Engineer: The target is a bacterial phosphoribosyltransferase: MLFANREEAGKLLGEFLKERLREKVDLVLGVPRGGVVVAKEVSKVLGVPLSLLVVRKLGVPENPELAFGAIDPDGNLYLDQFTVSYFRLTQEDIKRVAQEELKKIEERIRRFLDGKVPDVKDKTLLVVDDGIATGQTIIAGVSYLKRKGAKKVIVAVPVCPKETQEKLRSYADEVYCYHTAEGGPFAVGMFYKDFRQVEDEEVERFIKLFSYGKGFHL

The starting design is a 64-residue minibinder: MKFTKEELREIIDELKEFFKSVQILIKELSKSDDEDARKAKVLAEAVAYQILQQLKALEEELKQ

A model of the two together, with the target as the first chain:
């Protein structure tokens, strides 16, 4: 399976969901930055307002590309104990990285959400990203949304490994994967012909265009 | 179970060293914006994912 770009993947995912969702979704939450392009197309197909789920990976200091966990907008940490132990990360290491990433979360909330995260209490939410590899940020996001009182949290992505999809079902109420990858090496970029960097200006534009303002101002 | 616990530890140690080498490669490739570096990074990330899944499975087996 090879998507031309995130726009195509989002359109296909949206049509896939339209046939399979069992109830009305109140809000689509895109994971910045690349996930917002996919989520915007899903929002358009389903006719559901778009907002953001601002979660961030916690990168290993020696190798920032490898995550040892994730952090949510409230500053709660979701640690991968295997990776923490493997790299012998101290509490000081974890605290420093967490503080850096929380500042970035706050900056994104200020820029894209006018300083206010979406009110999710008693809502059915659809969390969308451009793909999921290990699921760390998605688990953090789902856990955060449920703690904020969401009625139901559904996860949907164009591509996800089978093992990760199964793991996520322990956290989310429903998990939809347009293409489930079985076995072998996996990176989200493998499934996109064009996997360009998505810029903040594009995210800001999509939020402005597709938000209906229930509990938000953009 | 094909391996003793001591053999599992040796395999795990070798995979950890390989994983570290792949992570260094990903870090170096991330410094470049050129298309070949970007494609190589995607492949390296895919390899790193596979090694990580193998490490987690072997660590789980070692606990038994």
């Amino acid at each position: 399976m090879l998507f031309a770009n995130r726009e195509e993947a989002g359109k296909l995912l949206g049509e896939f969901l339209k046939e399979r969702l069992r109830e009305k979704v109140d809000l689509v939450l895109g994971v910045p930055r690349g996930g917002v392009v996919v989520a915007k197309e899903v929002s358009k197909v389903l006719g559901v307002p778009l907002s953001l789920l601002v979660v961030r990976k916690l990168g290993v200091p020696e190798n920032p590309e490898l995550a040892f966990g994730a952090i949510d907008p409230d500053g709660n940490l979701y640690l991968d104990q295997f990776t923490v132990s493997y790299f012998r990360l101290t509490q000081e290491d974890i605290k420093r990285v967490a503080q850096e990433e929380l500042k970035k979360i706050e900056e994104r909330i200020r820029r894209f959400l006018d300083g206010k995260v979406p009110d999710v209490k008693d809502k059915t939410l659809l969390v969308v990203d451009d793909g999921i590899a290990t699921g760390q940020t998605i688990i953090a996001g789902v856990s955060y949304l449920k703690r904020k009182g969401a009625k139901k949290v559904i996860v949907a992505v164009p591509v996800c490994p089978k093992e990760t999809q199964e793991k996520l079902r322990s956290y989310a109420d429903e998990v939809y994967c347009y293409h489930t990858a079985e076995g072998g090496p996996f990176a989200v970029g493998m499934f996109y012909k064009d996997f360009r960097q998505v810029e903040d200006e594009e995210v800001e534009r999509f939020i402005k265009l597709f938000s209906y303002g229930k509990g938000f101002h953009l | 179970m094909k391996f003793t616990k001591e053999e599992l530890r040796e395999i795990i140690d070798e995979l950890k060293e390989f994983f570290k080498s792949v992570q260094i490669l990903i870090k170096e490739l991330s410094k470049s914006d050129d298309e070949d570096a970007r494609k190589a990074k995607v492949l390296a990330e895919a390899v790193a994912y596979q090694i990580l899944q193998q490490l987690k499975a072997l660590e789980e087996e070692l606990k038994q």

How does it sit?

Analyst: All structures and effects here come from computed predictions, not measurements. The binder presents two helices. On the first, K16, F19, Q23 and I26 cover the target's E65, L66, Y86 and F87. On the second, K41 and E45 lie near target E65, while V42, A46, Y49 and Q50 follow the target's stretch from G184 to M190. Farther along, L52, L55, K56 and E59 gather around target F82.

Engineer: What do K16W and Y49L do in the first trial?

Analyst: Predicted affinity falls. In the parent, K16 rests against target Y86 and forms a backbone hydrogen bond with it, while Y49 meets target A133, T134 and F186. The variant has no reliable placement, and neither edit can be singled out.

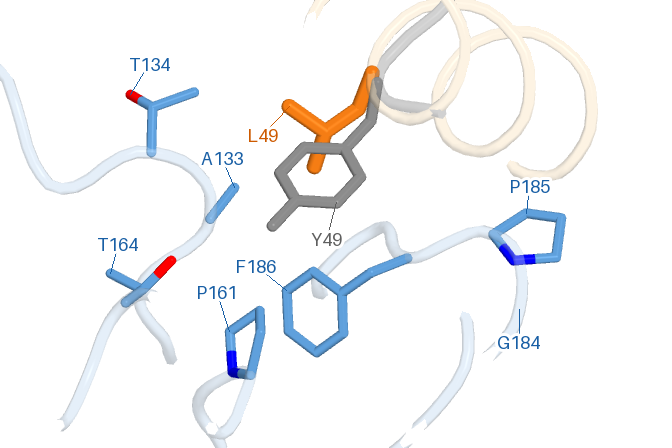
Y49L near target A133, T134 and F186, with the old side chain gray, the new one orange and target residues blue. In every panel, a dashed line is a polar contact in that particular model; some don't hold up in repeat predictions, and the text doesn't count them.

Engineer: And K16R with K56T?

Analyst: That ranks far worse. Threonine cannot reproduce the salt bridge from K56 to target D80, but the variant's pose is uncertain, and the arginine could also be responsible.

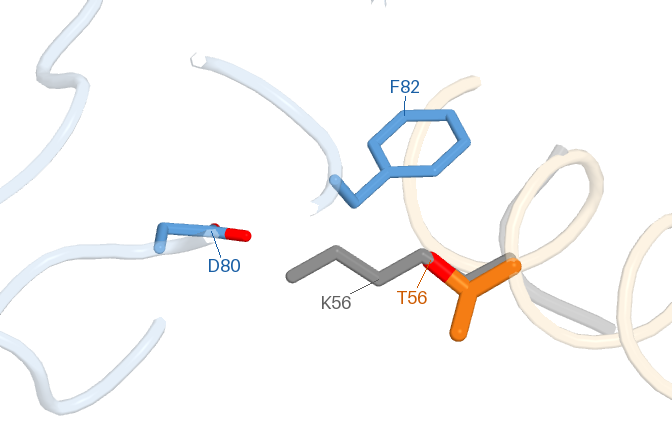
K56T overlaid on the parent's pose, beside target D80 and F82.

Engineer: What about Q23I and E45K?

Analyst: Predicted affinity rises sharply, and both edits enter the parent. Q23 touches target L66, whereas I23 also reaches N63 and F87, bringing a nonpolar side chain to a largely greasy patch. E45K replaces a negative charge beside target E65 with a salt bridge to it. Nearby contacts shift too, with binder L43 meeting target M190 and binder K16 losing its hydrogen bond. Better packing and relief of repulsion are both plausible causes, but this trial cannot separate them.

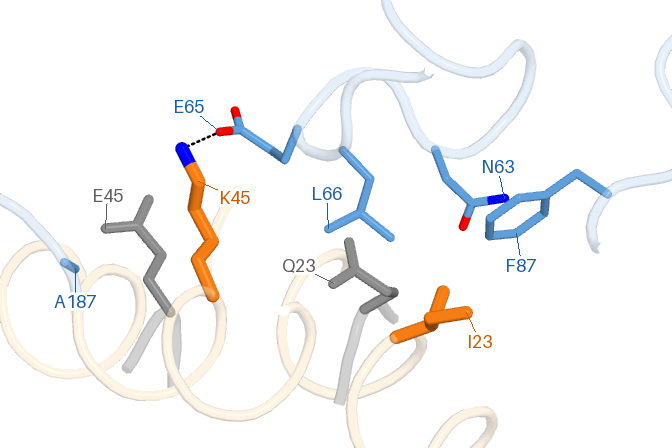
Q23I and E45K with target N63, E65, L66 and F87.

Engineer: How do Q50L and L55Y fare?

Analyst: The variant is a much poorer predicted binder. The parent's Q50 lies against target P185, and its L55 against target F82. The replacements cannot be placed with confidence, so the cause stays open.

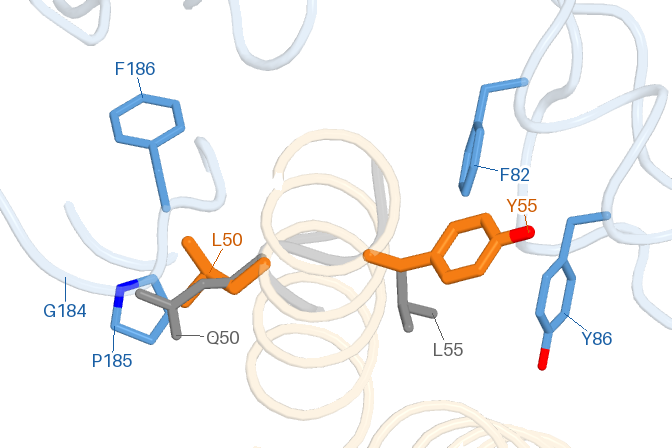
Q50L and L55Y overlaid on the parent's pose, near target P185, F82 and Y86.

Engineer: And L52R alone?

Analyst: Predicted affinity decreases. Leucine only grazes target F82 and T83, while arginine presses against F82 and forms a salt bridge with D80. Elsewhere, binder K16 regains its hydrogen bond, but F19 loses target F87 and L43 loses target M190. A longer side chain here may shift the binder enough to outweigh the local gain.

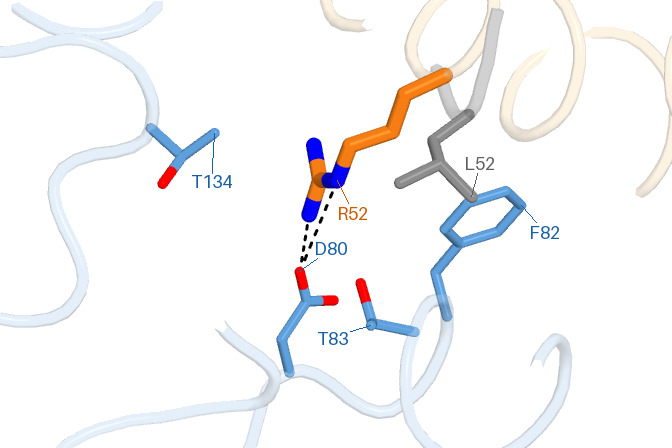
L52R beside target D80, F82 and T83.

Engineer: What happens with F19W and S30H?

Analyst: The design is predicted to bind far more weakly. In the parent, F19 nestles among target L66, Y86 and F87, and S30 just brushes target E65. Tryptophan might crowd its site, though an unreliable pose and a second edit make that a guess.

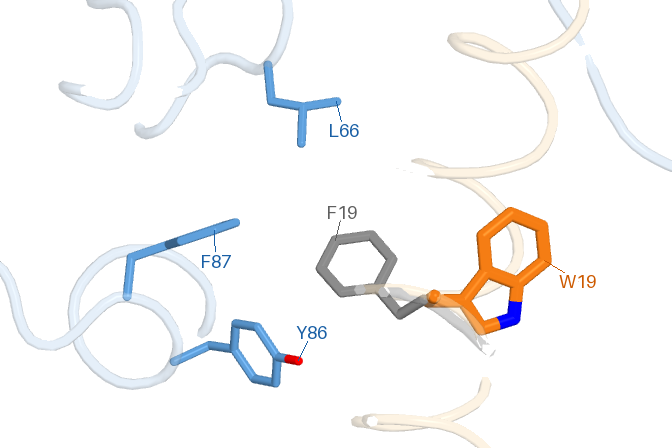
F19W overlaid on the parent's pose, among target L66, Y86 and F87.

Engineer: Q50F together with L52W?

Analyst: Predicted affinity falls steeply. F50 keeps target P185 and adds G184. W52 lies against target F82 and T83, hydrogen bonding to the latter. However, binder Y49 loses its hydrogen bond to the backbone of target A67. Bulk at 52 may again be disruptive, although neither edit is isolated.

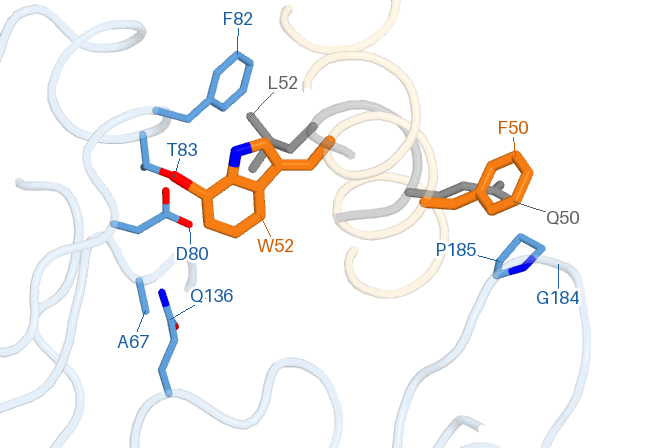
Q50F and L52W with target G184, P185, F82, T83 and A67.

Engineer: What does Q50Y do?

Analyst: It ranks better and is carried forward. Tyrosine extends the contact from target P185 to G184. Glycine and proline offer a surface that suits a flat ring, which may explain the gain. Phenylalanine touches the same residues, so the earlier loss could reflect its partner L52W or its missing hydroxyl.

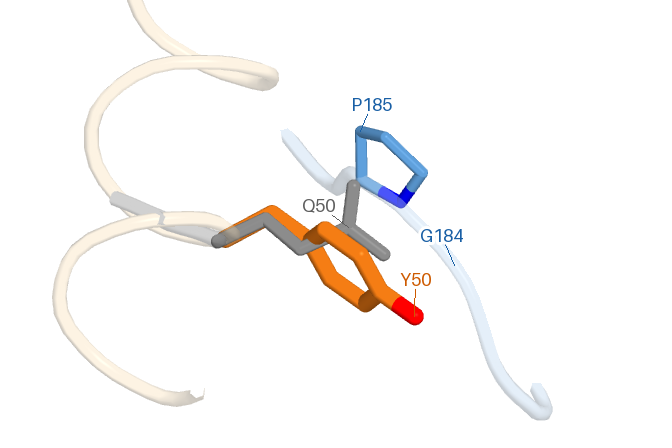
Q50Y beside target G184 and P185.

Engineer: And F19L?

Analyst: Predicted affinity is about unchanged, and the parent keeps F19. Leucine retains target Y86 but gives up F87. Meanwhile, binder A48 gains target L66 and binder L52 gains target Y86, perhaps compensating.

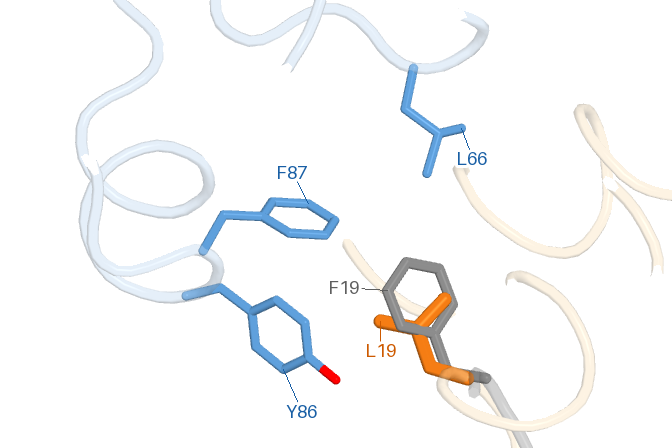
F19L with target L66, Y86 and F87.

Engineer: How about F3Y and V42M?

Analyst: Predicted affinity increases, and both join the parent. Binder position 3 sits in a loop, with no lasting target contact before or after. V42 touches target G189, and the longer, flexible methionine also reaches A187. Binder F19 recovers target L66 as well. The contacts point toward M42, without excluding a contribution from Y3.

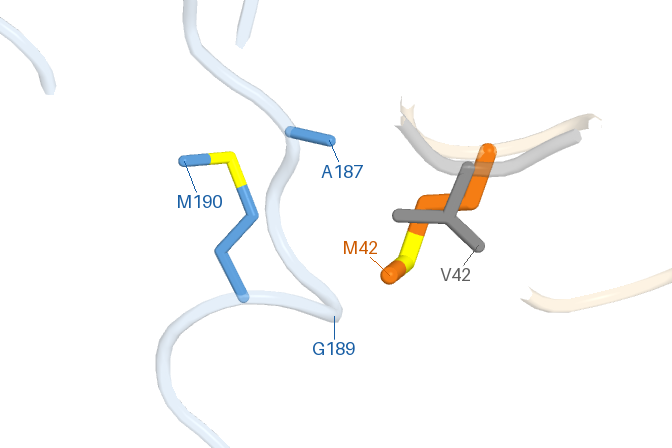
V42M near target A187, G189 and M190.

Engineer: What comes of K56L?

Analyst: It is a poorer predicted binder. Lysine and leucine both rest on target F82, so the contacts do not explain the drop.

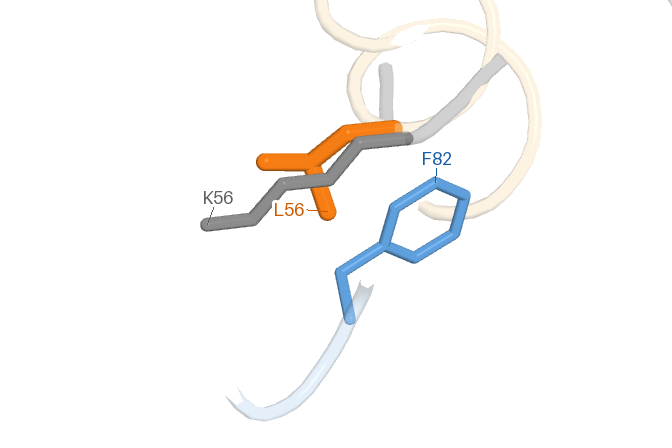
K56L beside target F82.

Engineer: And L55M with K56A?

Analyst: The ranking hardly moves, so the parent stands. M55 keeps target F82 and adds Y86, A56 still touches F82, and binder L52 settles against it too. Lysine at 56 therefore seems dispensable, at least alongside M55.

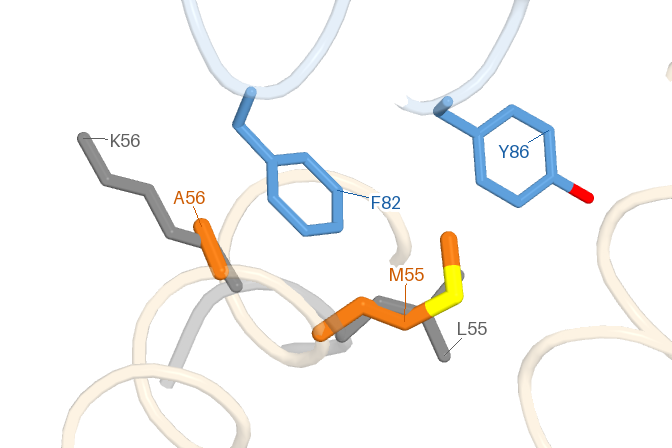
L55M and K56A with target F82 and Y86.

Engineer: What about M42V and V47Q?

Analyst: The pair is predicted to bind more weakly. Returning to valine at 42 gives up target A187, and the polar Q47 only skims target P185, where V47 sits snugly. Either loss of nonpolar packing could account for it.

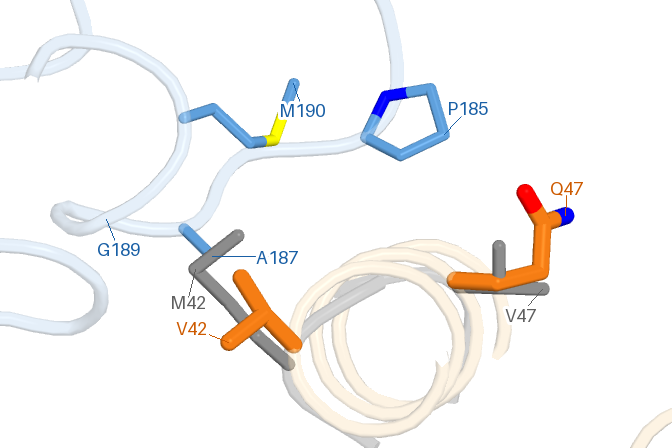
M42V and V47Q near target P185, A187 and G189.

Engineer: How does L55M do by itself?

Analyst: It ranks about level with the parent and is not kept. Methionine again adds target Y86 to F82, with no evident benefit. This also suggests that K56A is close to neutral in the earlier pair.

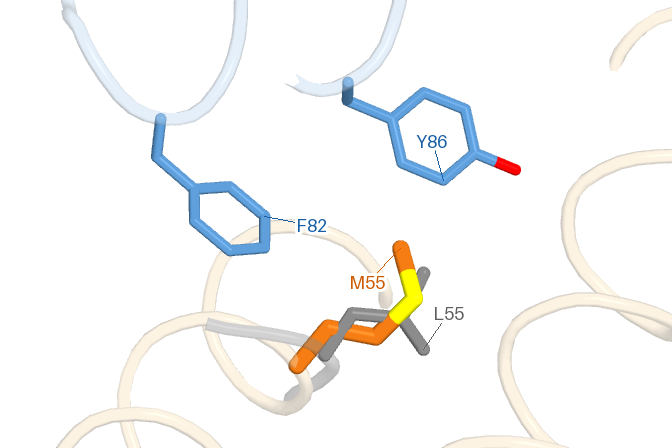
L55M beside target F82 and Y86.

Engineer: And I24E combined with L55M?

Analyst: Predicted affinity holds steady, and neither is adopted. Binder position 24, on the first helix, makes no sustained target contact as either residue, while M55 spans target F82 and Y86 as before.

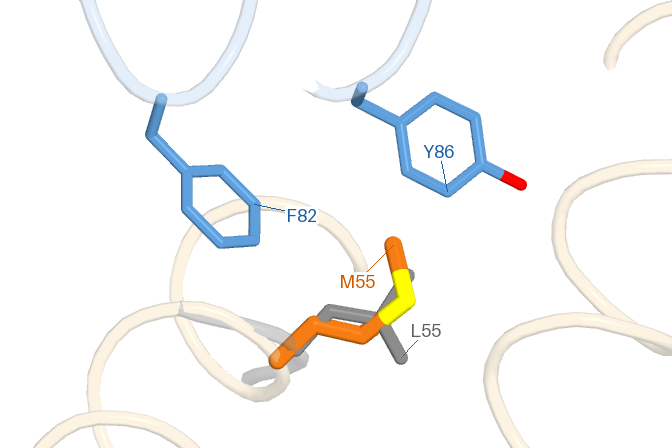
L55M with target F82 and Y86.

Engineer: What do R38N and L55R do?

Analyst: They rank far worse. N38 loses the faint contact R38 has with target Q197. R55 keeps target F82 and reaches Y86, but binder K16 comes off Y86 and binder F19 off target L66. A long, charged side chain at 55 may displace the first helix, though R38N could share the blame.

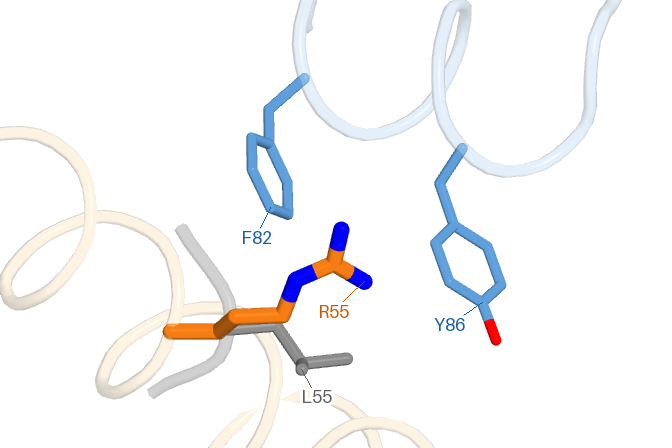
L55R beside target F82 and Y86.

Engineer: Which design is best overall?

Analyst: The one carrying F3Y, Q23I, V42M, E45K and Q50Y, which ranks far better than the start and has a confidently predicted interface: MKYTKEELREIIDELKEFFKSVIILIKELSKSDDEDARKAKMLAKAVAYYILQQLKALEEELKQ

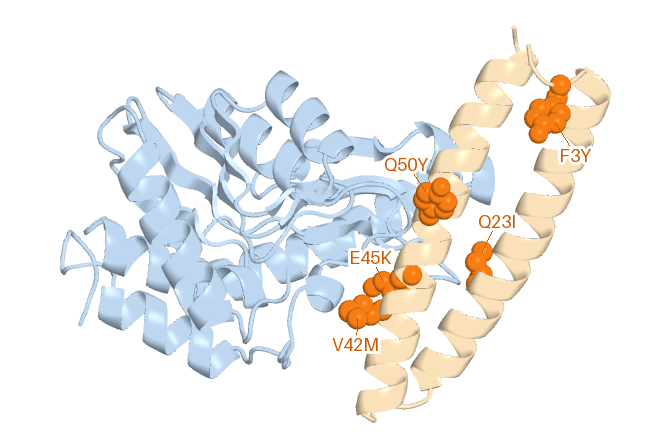
The final complex, with the target pale blue, the binder pale orange and side chains that differ from the start as orange spheres.

Engineer: So what does this target want from a binder?

Analyst: The predictions favor positive charge facing target E65, supplied by K41 and K45, and nonpolar side chains at 19 and 23 against target L66, Y86 and F87. Leucine serves about as well as phenylalanine at 19. Along target G184 to M190, they favor tyrosine at 50, the only gain isolated by a single edit, with nonpolar packing from M42, L43, A46 and V47. Binder Y49 adds a hydrogen bond to the backbone of target A67.

Around target F82, extra contacts bring no predicted gain. Leucine suffices at 52, leucine or methionine at 55, and lysine at 56, with alanine tolerated beside M55. The predictions argue against arginine at 52 and leucine at 56. Less certainly, since the evidence comes from paired edits, they disfavor an acid at 45, glutamine at 47, tryptophan at 19 or 52, tyrosine or arginine at 55, and the replacements tried for K16 and Y49.